# Fitting a nanobody to a DUF6883 domain

A surface that mixes greasy and charged side chains poses a double problem: a binder must cover the nonpolar parts without stranding the charges beside them. This site, on a DUF6883 domain-containing protein from Nostocales, is such a surface, built largely from strands and loops. The binder is a 119-residue nanobody. Every structure and binding change described here comes from a computational model, not from measurement.

Target sequence: MKLPNPECAIVEIDKIAGYCLNPEHPEGKHKARVFKSALDLDLDDAEELQAILLQAVVNYDAIPGKRNPYGQKYIIDFPLNRSDKQAIIQSVWIVLNNEGFPRLVTCYVI

Starting nanobody: QVKLQESGGGLVQPGESLTLSCAVSVRSFSDFALGWYRQAPGKQREMVASIYFVSGTTYLDSVKGRFTVSRDNTKNTVKLQMNSLKPEDTAIYYCNAFNLFTDPDYDYWGQGTQVTVSS

Structure prediction before any mutation:
Amino acid sequence: MKLPNPECAIVEIDKIAGYCLNPEHPEGKHKARVFKSALDLDLDDAEELQAILLQAVVNYDAIPGKRNPYGQKYIIDFPLNRSDKQAIIQSVWIVLNNEGFPRLVTCYVI
Amino acid sequence: QVKLQESGGGLVQPGESLTLSCAVSVRSFSDFALGWYRQAPGKQREMVASIYFVSGTTYLDSVKGRFTVSRDNTKNTVKLQMNSLKPEDTAIYYCNAFNLFTDPDYDYWGQGTQVTVSS
């Protein structure tokens, strides 16, 4: 099942650059290291990863995650080939109760 | 460590106003949805108001038009302006900070502040 209004999805660059690919983040640095080793993606590639996630939300089916007081979560796992490397990315999205489109929560290589 | 510190509760007469404030000690305050909950004796805790981002507000029907939630992202505070207070608003009021961008979900609660509206 595709997410609602996937073409209106929001992937904030600050979440990508500040957490997912940030080697200096206290909690996210290990995930950033895996992005680098598995796909050669680092902080300089934040806009590229944003574009990849925006395409993924359009092109891949989602599995419902947990509901919370502010919205419904969804999980999209998708393959990525980059720099002669391949990995599966797990992305977590939320559709907030008063909105009708997905927002990226986080992503990482699995 | 995340800390929530509430202030502004007290005893008031019907029709008066109070402002509750909650200071939230986090590095990424803008990632949080902020909410006010209340619990009267013998009742379940209920959401009174919540705010995410600058404009995503929600109110309990019985407080709409009387209560206003707001946030200040530079001071890391959330406030609840409570006007036209009624005896049925008497409760312990709790601040909640919910991180919208974590998986799994987690949130933080304040200690609560008593609001008493005399009858």

Residues are numbered sequentially along each chain, without an antibody numbering scheme.

At the start, binder A33, S50, F98 and L100 surround Y70 in a target loop. In CDR2, Y52 and F53 lie against target L96. In CDR3, D103 and D105 form salt bridges with target K73, while F101 rests against target K15 and V105. Binder D31 also pairs with K15. Each trial is made from, and compared with, the best design so far, called the incumbent.

## Trial 1: F98A and L100I

These CDR3 substitutions are predicted to impair binding severely. Binder F98 covers target N68, P69 and Y70, but alanine reaches only Y70. Isoleucine at binder position 100 leaves Y70 and merely grazes target K15 and V105. The nanobody also shifts, losing the hydrogen bond from T102 to target K73. Both substitutions thin the cover around Y70, so either could be responsible.

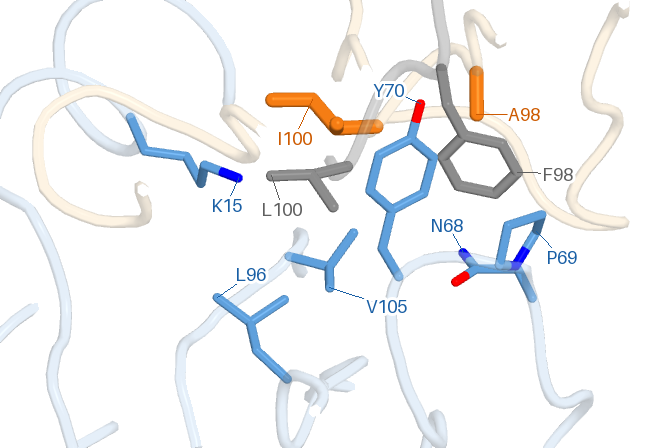
F98A and L100I near target N68, P69, Y70 and L96, with old side chains gray, new ones orange and target residues blue. Throughout, dashed lines are the polar contacts of just the one model drawn; the discussion ignores those that don't recur across predictions.

## Trial 2: S50T and D105A

Predicted affinity falls sharply with S50T and D105A. The model cannot place the variant reliably, so only the old contacts offer clues. Binder D105 bonds to target N68 and K73 through a carboxylate that alanine lacks, and threonine adds a methyl group beside target Y70. Lost polar bonds and crowding are both plausible causes.

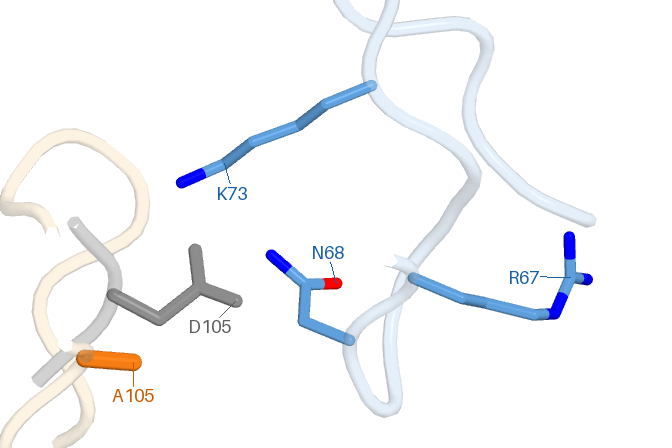
D105A with target R67, N68 and K73.

## Trial 3: F32Y and T58Q

The pair F32Y and T58Q is predicted to improve binding and is carried forward. Binder position 32, in CDR1, has no lasting target contact with either ring. In CDR2, T58 brushes target N98, while the longer glutamine also reaches lightly to P69, Y70 and N97, where its amide may find polar partners. Binder F101 trades its packing against target K15 for a backbone hydrogen bond, and D31 loses its salt bridge. Neither substitution can be credited alone.

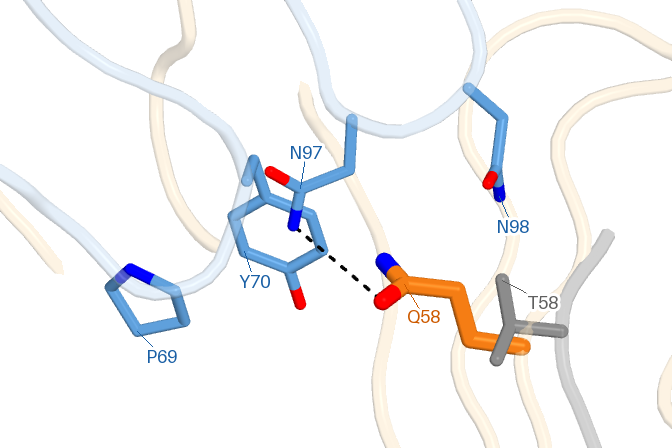
T58Q with target P69, Y70, N97 and N98.

## Trial 4: F53R and T57S

With F53R and T57S in CDR2, the design ranks lower. Arginine gains a salt bridge to target E12 but gives up the phenyl ring's contacts with target L96 and R103. Serine loses threonine's faint touch on target N98. An exposed ion pair, competing with water, may be poor compensation for lost nonpolar packing.

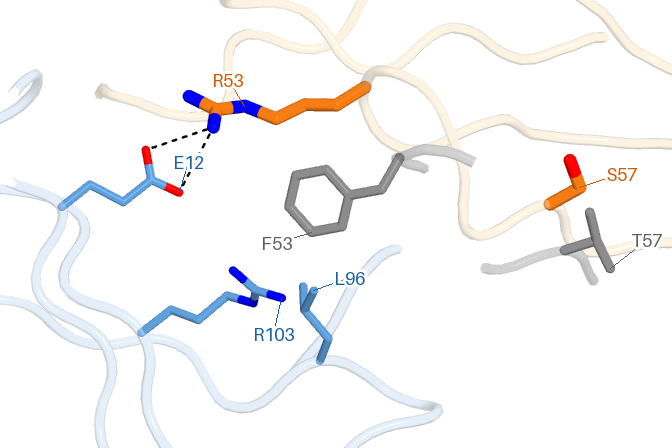
F53R and T57S with target E12, L96 and R103.

## Trial 5: T102S and P104T

Introducing T102S and P104T is computed to be strongly unfavorable, and no dependable binding arrangement emerges. In the incumbent, T102 makes a backbone hydrogen bond to target K73, which P104 only skims. Threonine's branching and proline's ring both restrict the backbone, so replacing them may loosen this stretch of CDR3.

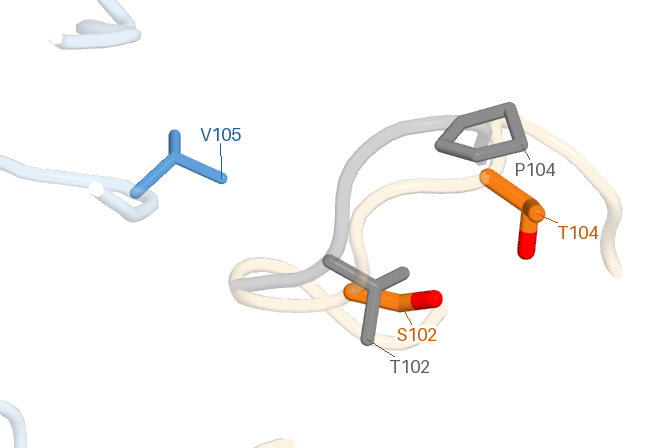
T102S and P104T with target V105.

## Trial 6: A33V and D103A

Together, A33V and D103A are predicted to destabilize the complex greatly. Binder V33 still meets target Y70, but A103 loses the salt bridge to target K73 and the contact with V92, and only brushes K66. The nanobody resettles, pulling F53 and L100 from their partners. The missing charge is a likely cause, though valine's bulk may contribute.

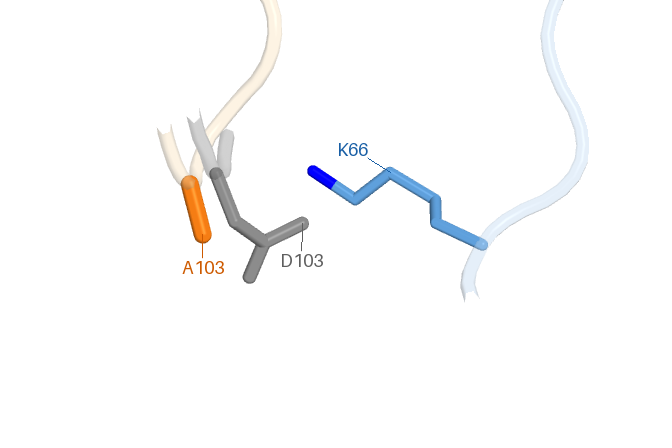
D103A near target K66, with the old binder laid onto the new pose.

## Trial 7: Y52L and F101K

The variant carrying Y52L and F101K ranks far lower. Its placement is too uncertain to read new contacts. In the incumbent, Y52 lies against target L96 and F101 makes a backbone hydrogen bond to target K15. Both rings are removed, and the new lysine could bring positive charge near K15, making repulsion one possible explanation.

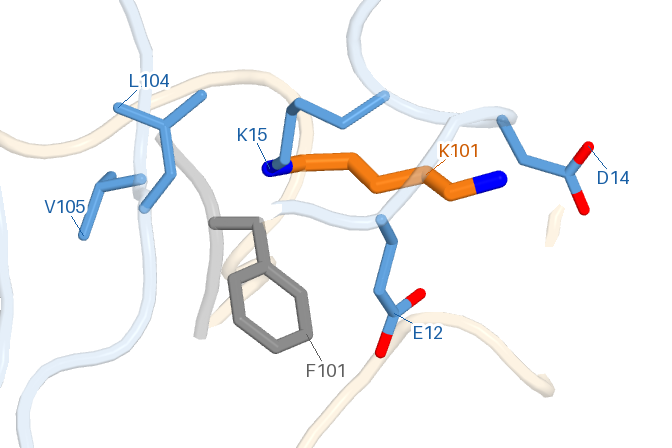
F101K with target E12, D14, K15, L104 and V105.

## Trial 8: T57Y and F98Y

Two new tyrosines, T57Y and F98Y, cause a large drop in predicted affinity. Binder Y98 keeps the contacts with target N68, P69 and Y70, and Y57 still only grazes target N98. Binder D105 stops packing against target N68, but S55 gains a backbone hydrogen bond to target N98. These modest changes do not explain the size of the loss.

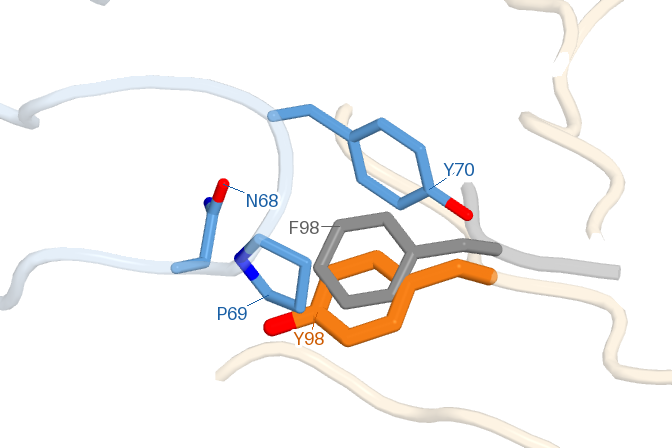
F98Y with target N68, P69 and Y70.

## Trial 9: F98K and T102S

Combining F98K with T102S is predicted to impair binding heavily. Binder K98 reaches target N68 and Y70 but misses P69, while S102 preserves the backbone hydrogen bond to target K73. Placing a charge where a nonpolar ring sat may be costly, although serine's own effect is not isolated.

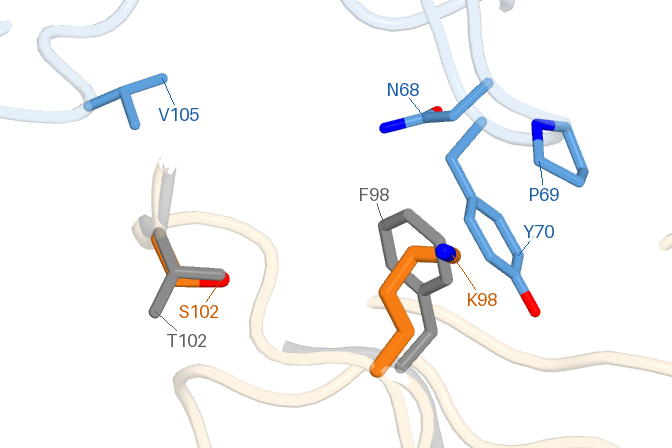
F98K and T102S with target N68, P69, Y70 and V105.

## Trial 10: F98V and F101D

The substitutions F98V and F101D are computed to be highly unfavorable. Valine loses target P69. Aspartate abandons the backbone bond to target K15, pairing instead with target K31 and touching T106. As the nanobody moves, F53 leaves target L96 and R103, and L100 leaves Y70. The new polar contacts apparently cannot repay that lost packing.

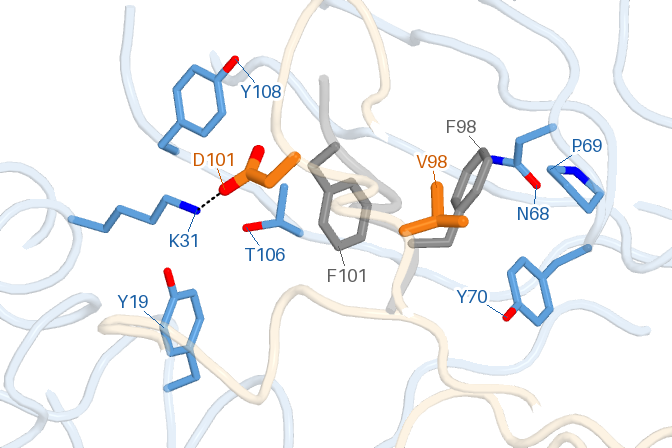
F101D and F98V with target K31, N68, P69, Y70 and T106, the old binder laid onto the new pose.

## Trial 11: F98L and L100I

A design with F98L and L100I ranks far below the incumbent. Binder L98 holds target Y70 but not N68 or P69, and I100 again leaves Y70, just skimming target V105. Isoleucine is as greasy as leucine but branches nearer the backbone, which may stop it filling the same space.

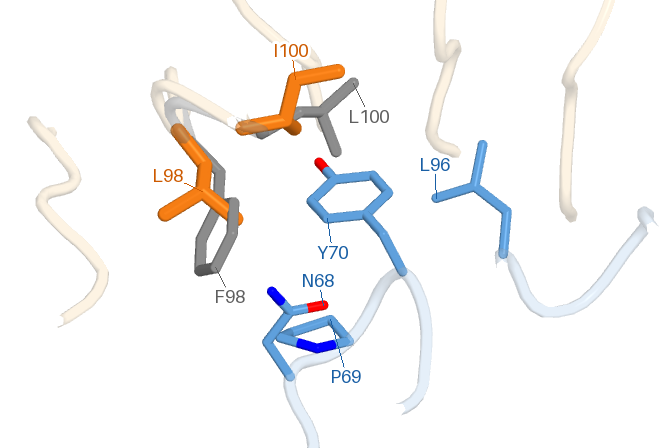
L100I and F98L with target N68, P69, Y70 and L96.

## Trial 12: S30R and L34V

The CDR1 pair S30R and L34V is predicted to stabilize the complex, giving a new incumbent. Binder position 30 has no persistent target contact before or after, and position 34 only brushes target Y70 in both designs. The contacts leave the gain unexplained; an indirect effect on loop shape is possible.

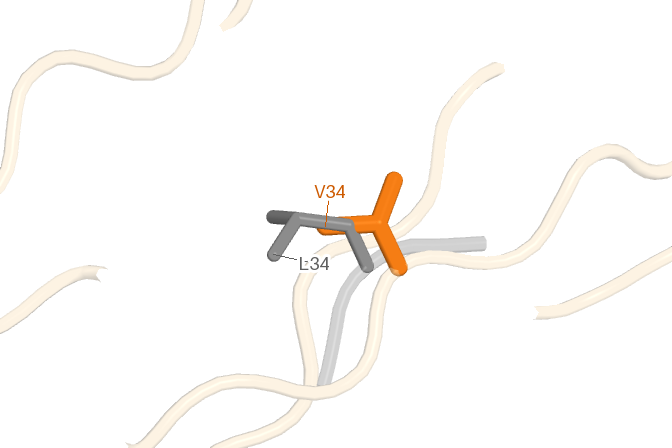
L34V, with no target residue close enough to be drawn.

## Trial 13: S50M and L100I

Predicted affinity drops steeply with S50M and L100I, and the model settles on no trustworthy arrangement. Both original residues touch target Y70, where methionine may need more room than serine's place allows. L100I has now appeared in three heavy losses with different partners, which casts suspicion on it without isolating it.

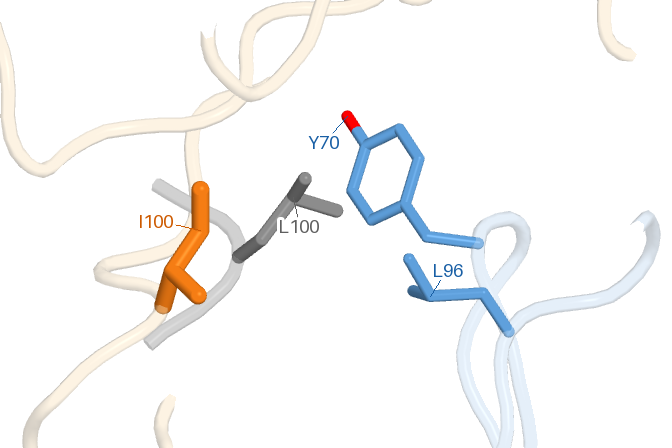
L100I with target Y70 and L96.

## Trial 14: T57R and F98I

The effect of T57R and F98I is computed to be unfavorable. In this incumbent, T57 makes a backbone hydrogen bond to target N98, whereas arginine keeps no regular contact. Binder I98 retains target P69 and Y70 but loses N68. Although binder L100 gains contact with target L96, that seems insufficient to offset the losses.

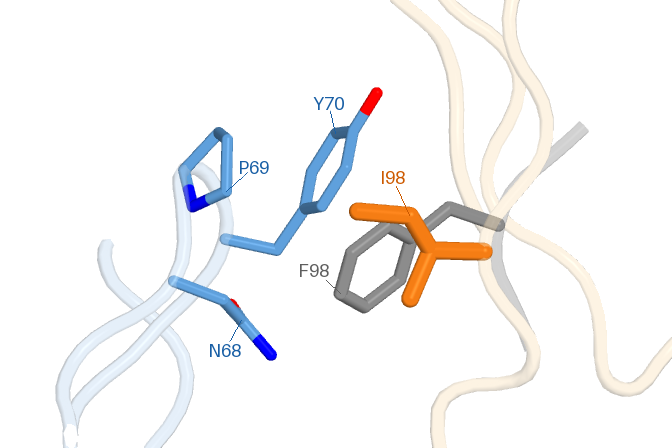
F98I with target N68, P69 and Y70.

## Trial 15: A33Y and F53E

A33Y with F53E is predicted to destabilize the complex markedly. No credible placement is found, so explanations rest on the old contacts. Tyrosine may overfill the space that binder A33 occupies against target Y70. Glutamate could in principle pair with target R103, but it cannot replace the nonpolar cover that F53 gives target L96.

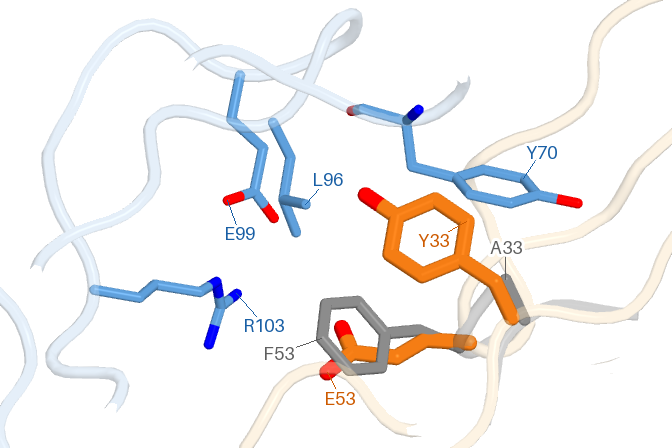
F53E and A33Y with target Y70, L96, E99 and R103, the variant laid onto the earlier design's pose.

## Trial 16: D31P and D103E

Predicted affinity rises with D31P and D103E, and both join the incumbent. Binder position 31 holds no regular target contact either way, though proline may stiffen CDR1. Binder E103 keeps the salt bridge to target K73 and the contact with V92, with one more methylene of reach. Binder L100 gains target L96, while R30 comes near the like charge of target R103. Which substitution supplies the gain is unresolved.

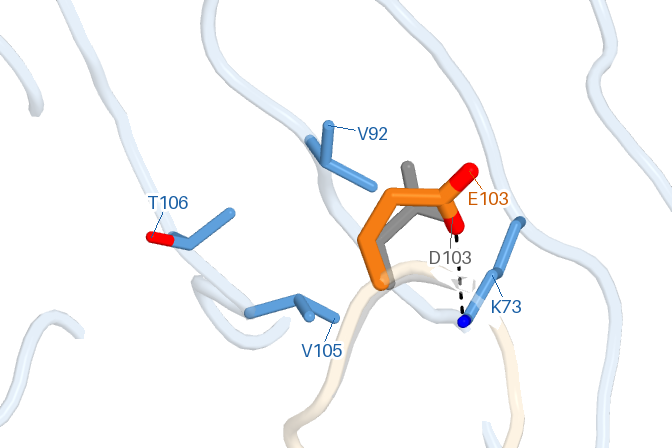
D103E with target K73, V92, V105 and T106.

## Trial 17: S28G and Y52I

S28G and Y52I leave predicted affinity essentially unchanged, so the incumbent stays. Binder position 28 has no lasting target contact. Binder I52 keeps target L96 and adds Y70, but lacks tyrosine's hydrogen bond to the backbone of target N98. Hydrogen bonds from binder T57 and Q58 also disappear. Extra nonpolar contact may roughly balance these losses.

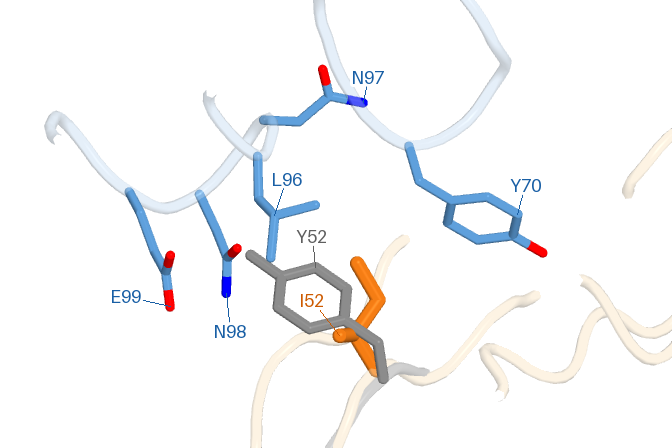
Y52I with target Y70, L96, N97, N98 and E99.

## Trial 18: Y52I and F98L

The variant with Y52I and F98L ranks about level with the incumbent and is not adopted. Binder I52 makes the same trade as before, and L98 touches target Y70 without N68 or P69. Leucine therefore seems tolerable at position 98, at least alongside I52. That points toward L100I as the larger problem in trial 11, although the backgrounds differ.

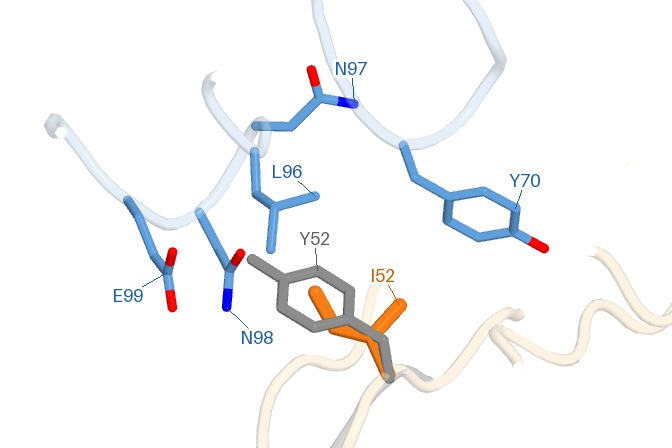
Y52I beside target Y70, L96, N97, N98 and E99.

## The resulting design

The best design is that of trial 16, carrying S30R, D31P, F32Y, L34V, T58Q and D103E. It ranks far higher than the starting nanobody, and its interface is predicted with confidence. In this model, binder R30 forms a salt bridge with target E12, and Q58 hydrogen-bonds to target N97 and the backbone of P69.

Final nanobody: QVKLQESGGGLVQPGESLTLSCAVSVRSFRPYAVGWYRQAPGKQREMVASIYFVSGTQYLDSVKGRFTVSRDNTKNTVKLQMNSLKPEDTAIYYCNAFNLFTEPDYDYWGQGTQVTVSS

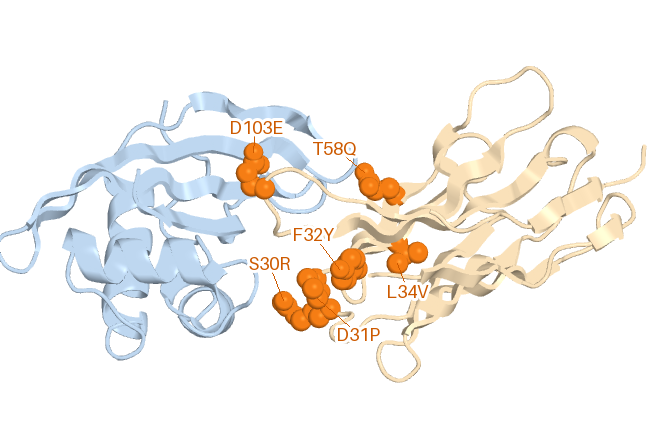
The whole final complex, with the target pale blue, the binder pale orange and side chains that differ from the start as orange spheres.

## What this target asks of a binder

All substitutions were tested in pairs, so preferences at single positions are inferences.

Around target Y70 and L96, the predictions favor close, largely nonpolar cover: small residues at binder positions 33 and 50, leucine at 100, and phenylalanine at 53 and 98. Leucine can apparently serve at 98, and isoleucine can replace tyrosine at 52, but neither brings a computed gain. Binder F101 is best retained, lying against target I94 and R103 and making a backbone bond to K15.

Near target K73, the predictions favor carboxylates at binder positions 103 and 105, with glutamate at 103 in the best design, and an undisturbed T102 and P104 to shape the loop. Along the target loops at P69, N97 and N98, they favor the hydrogen-bonding pair T57 and Q58.

The changes to avoid, on these predictions, are charges at binder positions 53, 98 and 101, extra bulk at 33 and 50, isoleucine at 100, and removal of either carboxylate facing target K73.